The starting design is a nanobody modelled against a mostly helical face of bacteriohemerythrin from Bacteroidia, with all three CDRs touching the target.

Target sequence: MTIEWNEKFSVSNTAIDAEHKSLFDALNSFYQGVQSGASNESLAALLTKLADYAATHFRSEEIFMKKIGFPELDRHKQEHQAFAEKIGGFLESYNSGKAPASFEVTHFIMDWIVNHIKREDMKYAKFSQGR

Starting nanobody: QVQLQESGGGLVQAGGSLRLSCTTSGLDDDDATLSWFRQAPGEEREFVGAIMVEFDLTDYADSVKGRFTISRDNAKNTFYLQMNSLKTEDTAVYYCAARRFGSPIFRSEKYYWGQGTQVTVSS

Structure prediction before any mutation:
Amino acid sequence: MTIEWNEKFSVSNTAIDAEHKSLFDALNSFYQGVQSGASNESLAALLTKLADYAATHFRSEEIFMKKIGFPELDRHKQEHQAFAEKIGGFLESYNSGKAPASFEVTHFIMDWIVNHIKREDMKYAKFSQGR
Amino acid sequence: QVQLQESGGGLVQAGGSLRLSCTTSGLDDDDATLSWFRQAPGEEREFVGAIMVEFDLTDYADSVKGRFTISRDNAKNTFYLQMNSLKTEDTAVYYCAARRFGSPIFRSEKYYWGQGTQVTVSS
Repeated sequence: MTIEWNEKFSVSNTAIDAEHKSLFDALNSFYQGVQSGASNESLAALLTKLADYAATHFRSEEIFMKKIGFPELDRHKQEHQAFAEKIGGFLESYNSGKAPASFEVTHFIMDWIVNHIKREDMKYAKFSQGR
Repeated sequence: QVQLQESGGGLVQAGGSLRLSCTTSGLDDDDATLSWFRQAPGEEREFVGAIMVEFDLTDYADSVKGRFTISRDNAKNTFYLQMNSLKTEDTAVYYCAARRFGSPIFRSEKYYWGQGTQVTVSS
């Protein structure tokens, strides 16, 4: 079972769309680890990779939003910061041996990415096109 | 407002089957994660399974994998838990739940809960 990027997620920016596709790939790798019963060490490593990829991607988005003068940039950055904090909490749980319910980690990340792209990222996409 | 209502609980013999229903209202349509949880007396509520509507993906707790199936009827705002090969340890109050969506600030992830329906599996 896989989570696949499709045209509904396009923000009409080829570089950002490619980064979104790679973010879905990282989520799928974590999900496959959960489904295969990977160790807490392995899941923490996959989640760290996802977190690192997300951080790089968030910087790209924030640079783009600044470049175009997107008026809600600060609020959008708050969404990015809140995600990073939540992922850090999940990582701490894996590393402390108090493993979270891994399906909840997967479901949170999936729900966040889907809603963030479709609702929040679309705002800067529409703003960029209306300039 | 979001509202959820379970139905279909009851008494069933071990090895038997039962289908629970959850009727939903007030959800934003295509971004919902719809879940089933259960709680036995004196225990914490535990995850049973979920459907992530955007991708039509289902996920299950290990204890019920292969025995329980989630499905939904898009036209009726209803999702189901089909429970097969029931065991006495499946005895619990079953809750349907929906995850909150659409907030630009996700600081507090919150489930909306149904009132629960009792499932009792006798030996």

Residues are numbered sequentially along each chain, not by an antibody scheme. In CDR1, D30 and D31 pair with target K118, and T33 hydrogen-bonds to target D111. In CDR2, M52, F55 and L57 cover a largely nonpolar patch that includes target M1, I3, F9, M110 and V114, while E54 forms salt bridges with target K8 and K118. CDR3 sets R99 and F101 against target D111, and framework F47 rests on target F103 and H107. All structures, and all gains or losses in binding, are computed rather than measured.

Trial 1 assesses E54F+P104Y; the binder is predicted to underperform the starting design. The first substitution removes the carboxylate that pairs with target K8 and K118. The second puts a large ring in place of a CDR3 proline that only grazes target R75, E79 and E120. The variant cannot be placed reliably on the target, so its contacts offer no explanation, and neither substitution is kept.

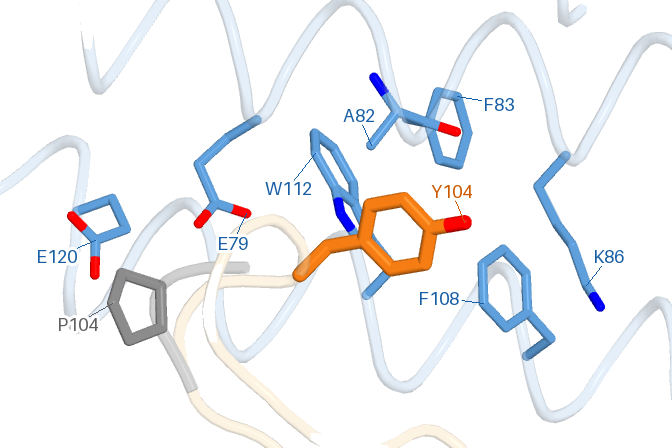
P104Y, laid onto the earlier pose near target E79, F83 and W112, with the old side chain gray, the new one orange and target residues blue. Only one of the repeated predictions is pictured each time, with dashes for its possible hydrogen bonds; the description keeps to bonds found in a majority of the models.

With M52F+G102Y in trial 2, the modelled complex appears more stable than the starting one. Binder F52 lies against target H107 and M110, as the methionine did, and a rigid ring may fit that surface more snugly. Binder G102 only skims target N115 and R119, and Y102 finds no consistent partner. The contacts thus point toward position 52, although the trial does not separate the substitutions. Both are carried forward.

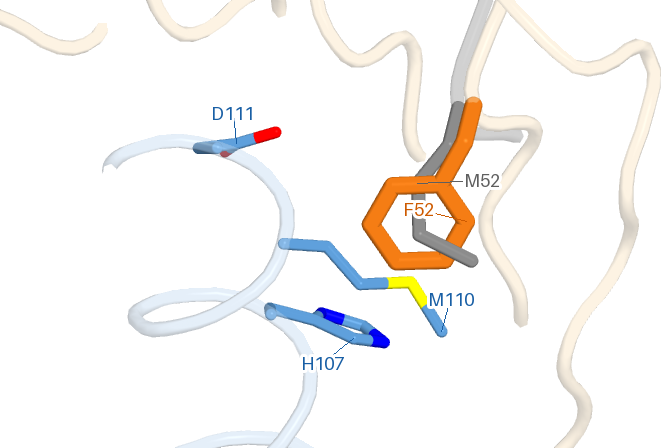
M52F beside target H107, M110 and D111.

Trial 3 puts F52V+F101G on the target: a large impairment is predicted. Valine has less reach than the ring that covers target H107 and M110, and glycine removes the side chain lying across target D111, W112 and N115. No dependable pose emerges. Loss of buried surface at either site is a plausible cause, and both phenylalanines stay.

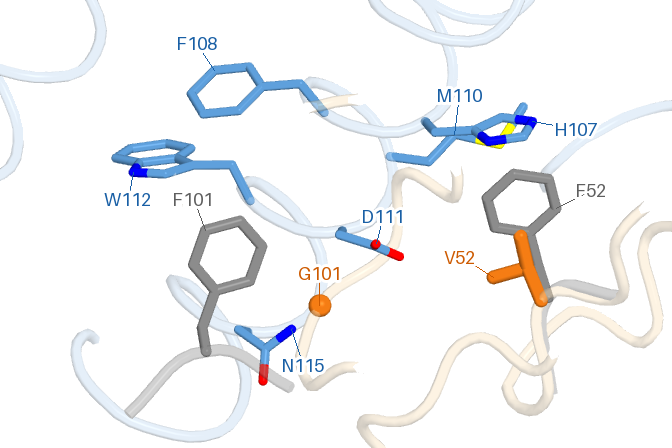
F52V+F101G, laid onto the earlier pose, with target H107, M110, D111, W112 and N115.

Trial 4 tests F52L+E54Q; the binder is expected to fall short of the best design so far. L52 still touches target H107 and M110. Q54 gains a hydrogen bond to target N115 but gives up the salt bridges to target K8 and K118 and the packing against F9 and V114. Binder F55 also loses target F9. New contacts from binder D59 to target M1 and Y31 apparently do not compensate, and the pair is dropped.

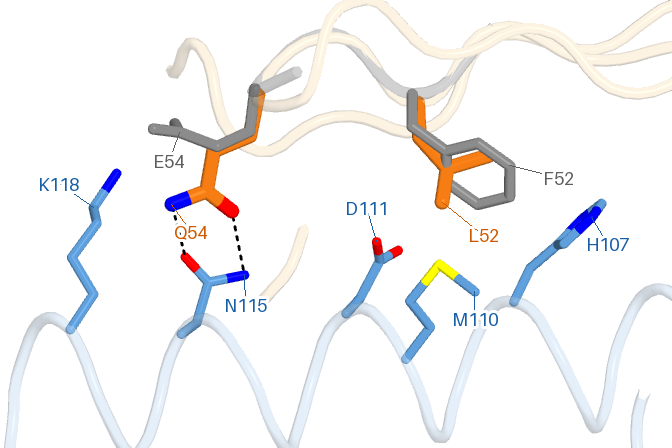
F52L+E54Q, with the old binder laid onto the new pose, near target H107, M110, N115 and K118.

Carrying E54D in trial 5, the modelled complex appears about as stable as the best design so far. The shorter acid keeps the salt bridges to target K8 and K118 and the contact with V114, but no longer reaches F9. Binder D30 gains a salt bridge to target K118, and binder P104 meets target W112. These small exchanges seem to cancel, and E54 is retained.

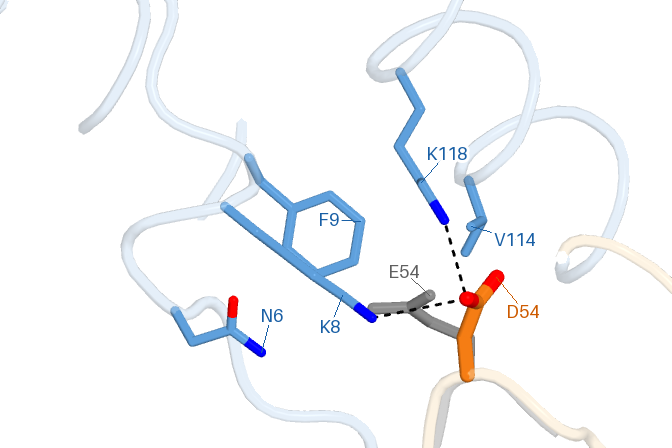
E54D among target K8, F9, V114 and K118.

Trial 6 brings L57F to the target: a probable improvement in predicted binding. The leucine touches target M1 and I3, whereas the phenylalanine also reaches T2, Y31 and M110, spanning the target's N-terminal segment and the adjacent helical surface. Nearby, binder F55 gains target M110 and I113, and binder E54 trades its salt bridge to target K8 for a backbone hydrogen bond with N6. The broad ring probably helps seat CDR2 on the nonpolar patch. L57F is carried forward.

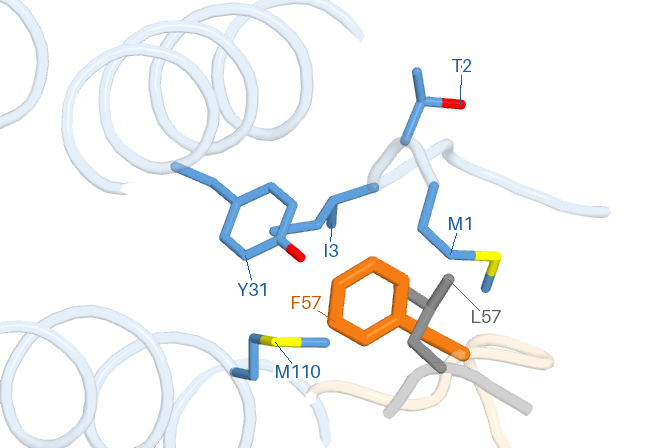
L57F with target M1, T2, I3, Y31 and M110.

Trial 7 assesses F52Y+F55W; the binder is predicted to underperform the best design so far by a wide margin. F52, which lies on target H107 and M110, acquires a hydroxyl that could be costly to bury. F55, surrounded by target I3, F9, F24, M110, I113 and V114, becomes a larger ring system. Without a trustworthy pose, the loss cannot be assigned to either substitution, and the pair is discarded.

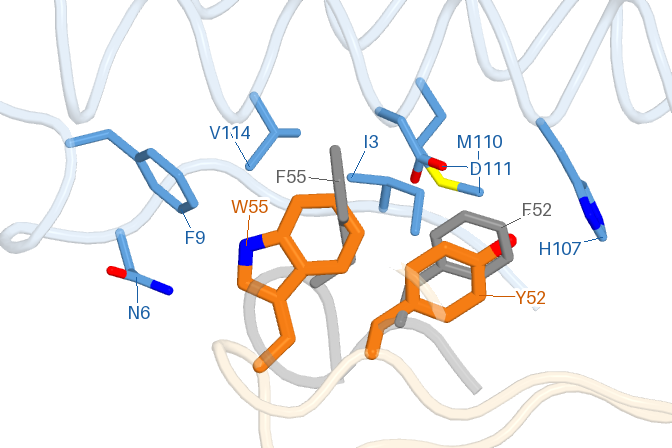
F52Y+F55W near target I3, F9, H107, M110 and V114.

With F52V+F55V in trial 8, the computed complex appears far less stable than the best design so far. V52 keeps target M110 but loses H107, and V55 keeps target I3, F9 and V114 but loses F24, M110 and I113. Binder F57 also slips off target T2. The short, branched side chains probably leave the patch underfilled, which a new salt bridge from binder D30 to target K118 does not offset. Neither valine is kept.

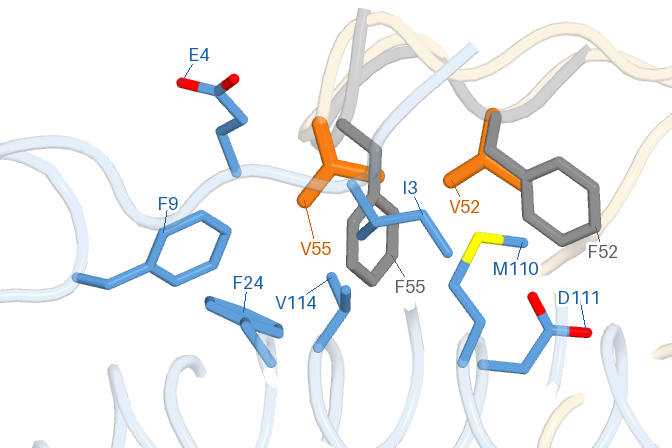
F52V+F55V with target I3, F9, F24, M110 and V114.

Trial 9 sets D56Q+F57L against the target: a probable impairment in predicted binding. Binder position 56 only brushes target M1 with either side chain. L57 holds target M1, Y31 and M110 but releases T2 and I3. Binder F55 loses target I113, and the hydrogen bonds from binder E54 and D59 to target N6 and Y31, respectively, disappear. This partly reverses trial 6 and fits a preference for phenylalanine at 57, though D56Q may contribute. The pair is dropped.

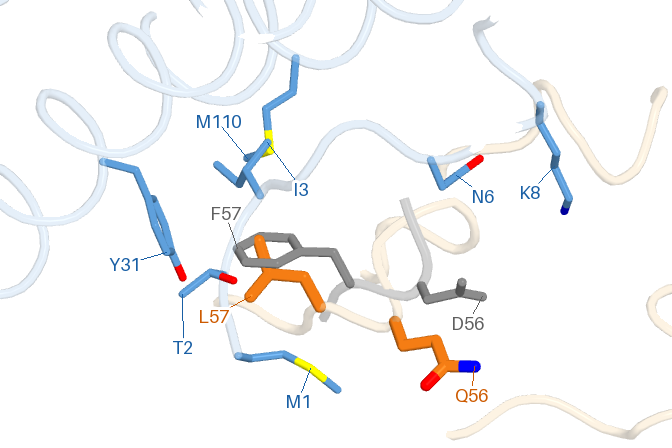
D56Q+F57L beside target M1, T2, I3, Y31 and M110.

Trial 10 tests F57Y+I105L; the binder is expected to perform far below the best design so far. Y57 gains a hydrogen bond to target Y31 but loses T2 and I3. In CDR3, I105 lies against target Q78 and E79, whereas L105 merely skirts target A82. Binder F106 gains target A82, F83 and F108, but contacts with target N6, Q35 and I113 are lost elsewhere. Either substitution could be shifting the fit, and neither is retained.

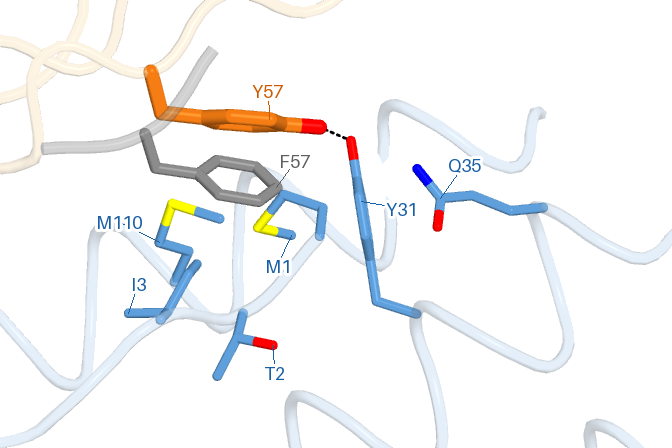
F57Y near target M1, T2, I3, Y31 and Q35.

Carrying F55Y+R99V in trial 11, the modelled complex appears much less stable than the best design so far. Tyrosine brings a hydroxyl to a ring enclosed by nonpolar target residues such as F9, F24 and I113, and valine removes the salt bridge to target D111. Either could be costly, but the variant's placement is too uncertain to tell which. F55 and R99 are retained.

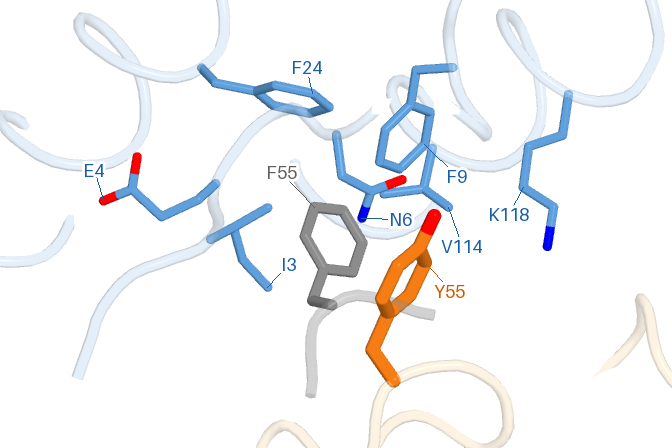
F55Y among target I3, F9, F24 and V114.

Trial 12 puts E54W on the target: probably a wash in predicted binding. Tryptophan gives up the salt bridge to target K118 but keeps the backbone hydrogen bond with N6 and the packing against V114 and K118. It also covers target K8 and F9, while binder F106 picks up target R75. Lysine has a long hydrocarbon stem, so packing by the indole may repay the lost charge pair. The best design so far is unchanged.

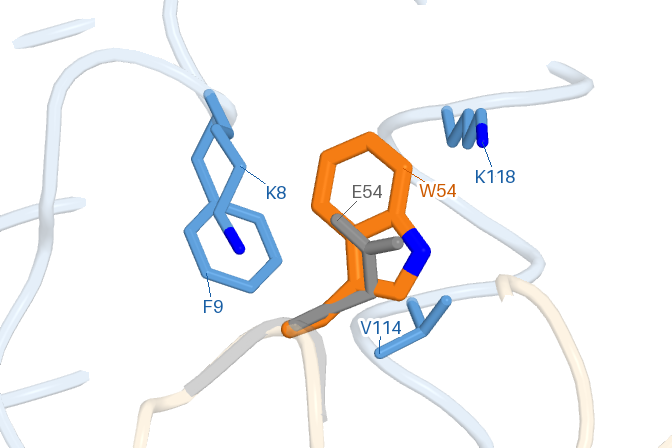
E54W with target K8, F9, V114 and K118.

Trial 13 assesses F52M+D56G; the binder is predicted to underperform the best design so far severely. Position 52, facing target H107 and M110, reverts to its starting residue. Binder D56 has little contact beyond a light touch on target M1, but glycine there could loosen the loop that presents F55 and F57. No reliable pose is available to test that idea, and both substitutions are dropped.

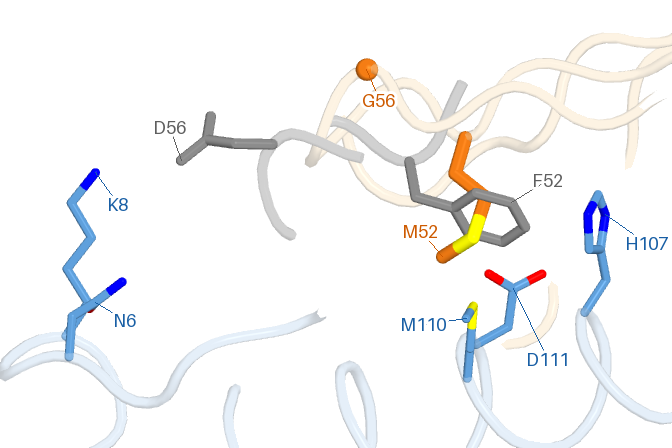
F52M+D56G near target N6, K8, H107 and M110.

With F101W in trial 14, the computed complex appears less stable than the best design so far. Phenylalanine fits against target F108, D111, W112 and N115, whereas tryptophan only grazes F108 and N115. CDR2 also loses contacts with target T2, N6 and I113, although binder D31 and E54 gain salt bridges to target K118 and K8, respectively. The indole is probably too bulky for this site, and F101 stays.

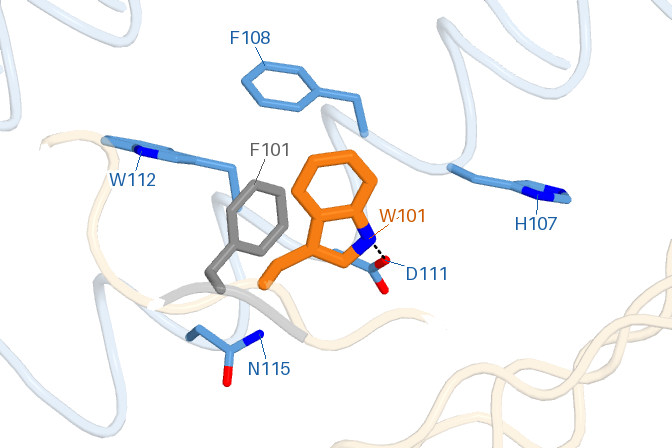
F101W beside target F108, D111, W112 and N115.

Trial 15 brings T33I to the target: a probable impairment in predicted binding. Threonine hydrogen-bonds to target D111, while isoleucine can only press a nonpolar surface against it, which likely deprives the carboxylate of a useful partner. Binder Y102 gains a backbone hydrogen bond to target D111 and binder E54 pairs again with target K8, but CDR2 loses contacts with target N6, I113 and V114. T33 is retained.

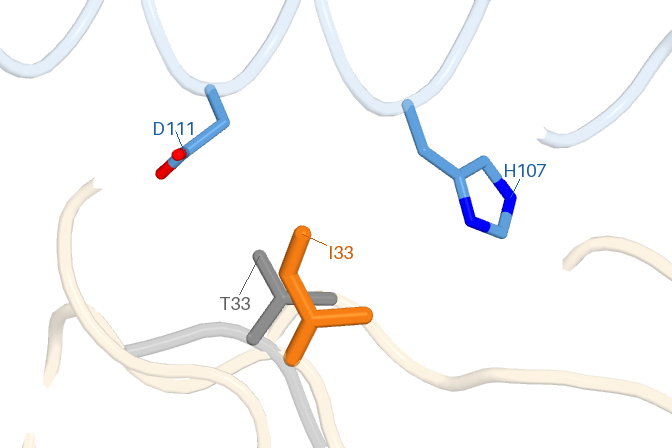
T33I next to target H107 and D111.

Trial 16 tests E54W+F55W; the binder is predicted to outperform the best design so far. W54 lies against target K8, F9, V114 and K118, with backbone hydrogen bonds to N6 and K8. W55 keeps every partner of the phenylalanine, adds target E4, and hydrogen-bonds to the backbone of target M110. Binder D28 and D31 now form salt bridges with target K118 in place of E54. Since E54W alone is neutral, the gain appears to come from F55W, at least alongside W54, perhaps because an indole both fills the patch and offers a hydrogen-bond donor. This also casts suspicion on F52Y in trial 7, though that variant lacks W54. Both substitutions are kept.

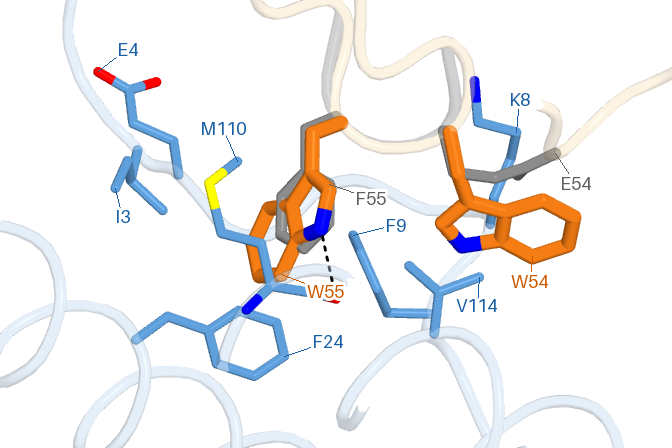
E54W+F55W with target I3, E4, K8, F9, F24, M110 and V114.

The best design overall is that of trial 16, which carries M52F+E54W+F55W+L57F+G102Y and is predicted, with a confidently modelled interface, to bind far better than the start.

Final nanobody: QVQLQESGGGLVQAGGSLRLSCTTSGLDDDDATLSWFRQAPGEEREFVGAIFVWWDFTDYADSVKGRFTISRDNAKNTFYLQMNSLKTEDTAVYYCAARRFYSPIFRSEKYYWGQGTQVTVSS

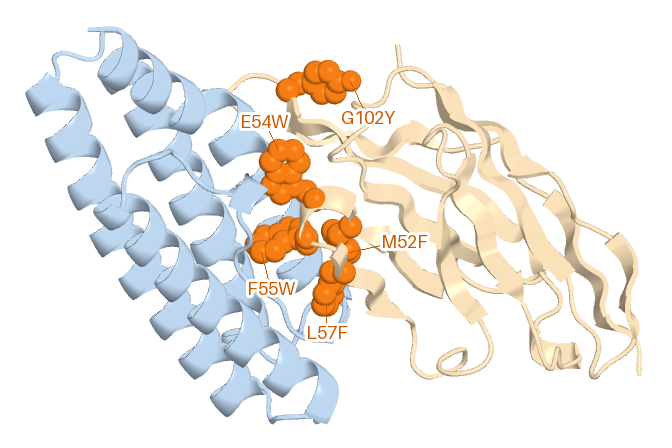
The whole final complex, with the target pale blue, the binder pale orange and the side chains that differ from the start as orange spheres.

Against this target, the predictions favor an aromatic CDR2: phenylalanine at 52 over target H107 and M110, tryptophan at 55 among target I3, F9, F24 and I113, and phenylalanine at 57 between the target's N-terminus and Y31. Position 54 accepts either an acid or tryptophan beside target K8 and K118, but the benefit of W55 is seen only together with W54. Around target D111, the predictions favor a small hydrogen-bonding residue at 33 and phenylalanine at 101, with R99 retained as a salt-bridge partner and CDR1 acids facing target K118. Y102 is carried along without evidence of a benefit of its own.

The predictions most directly disfavor isoleucine at 33 and tryptophan at 101, and they rank leucine below phenylalanine at 57. Smaller aliphatic residues at 52 or 55, tyrosine at 52, 55 or 57, glycine at 56 or 101, and valine at 99 also look best avoided, although each appears only in paired substitutions, so its individual cost is uncertain.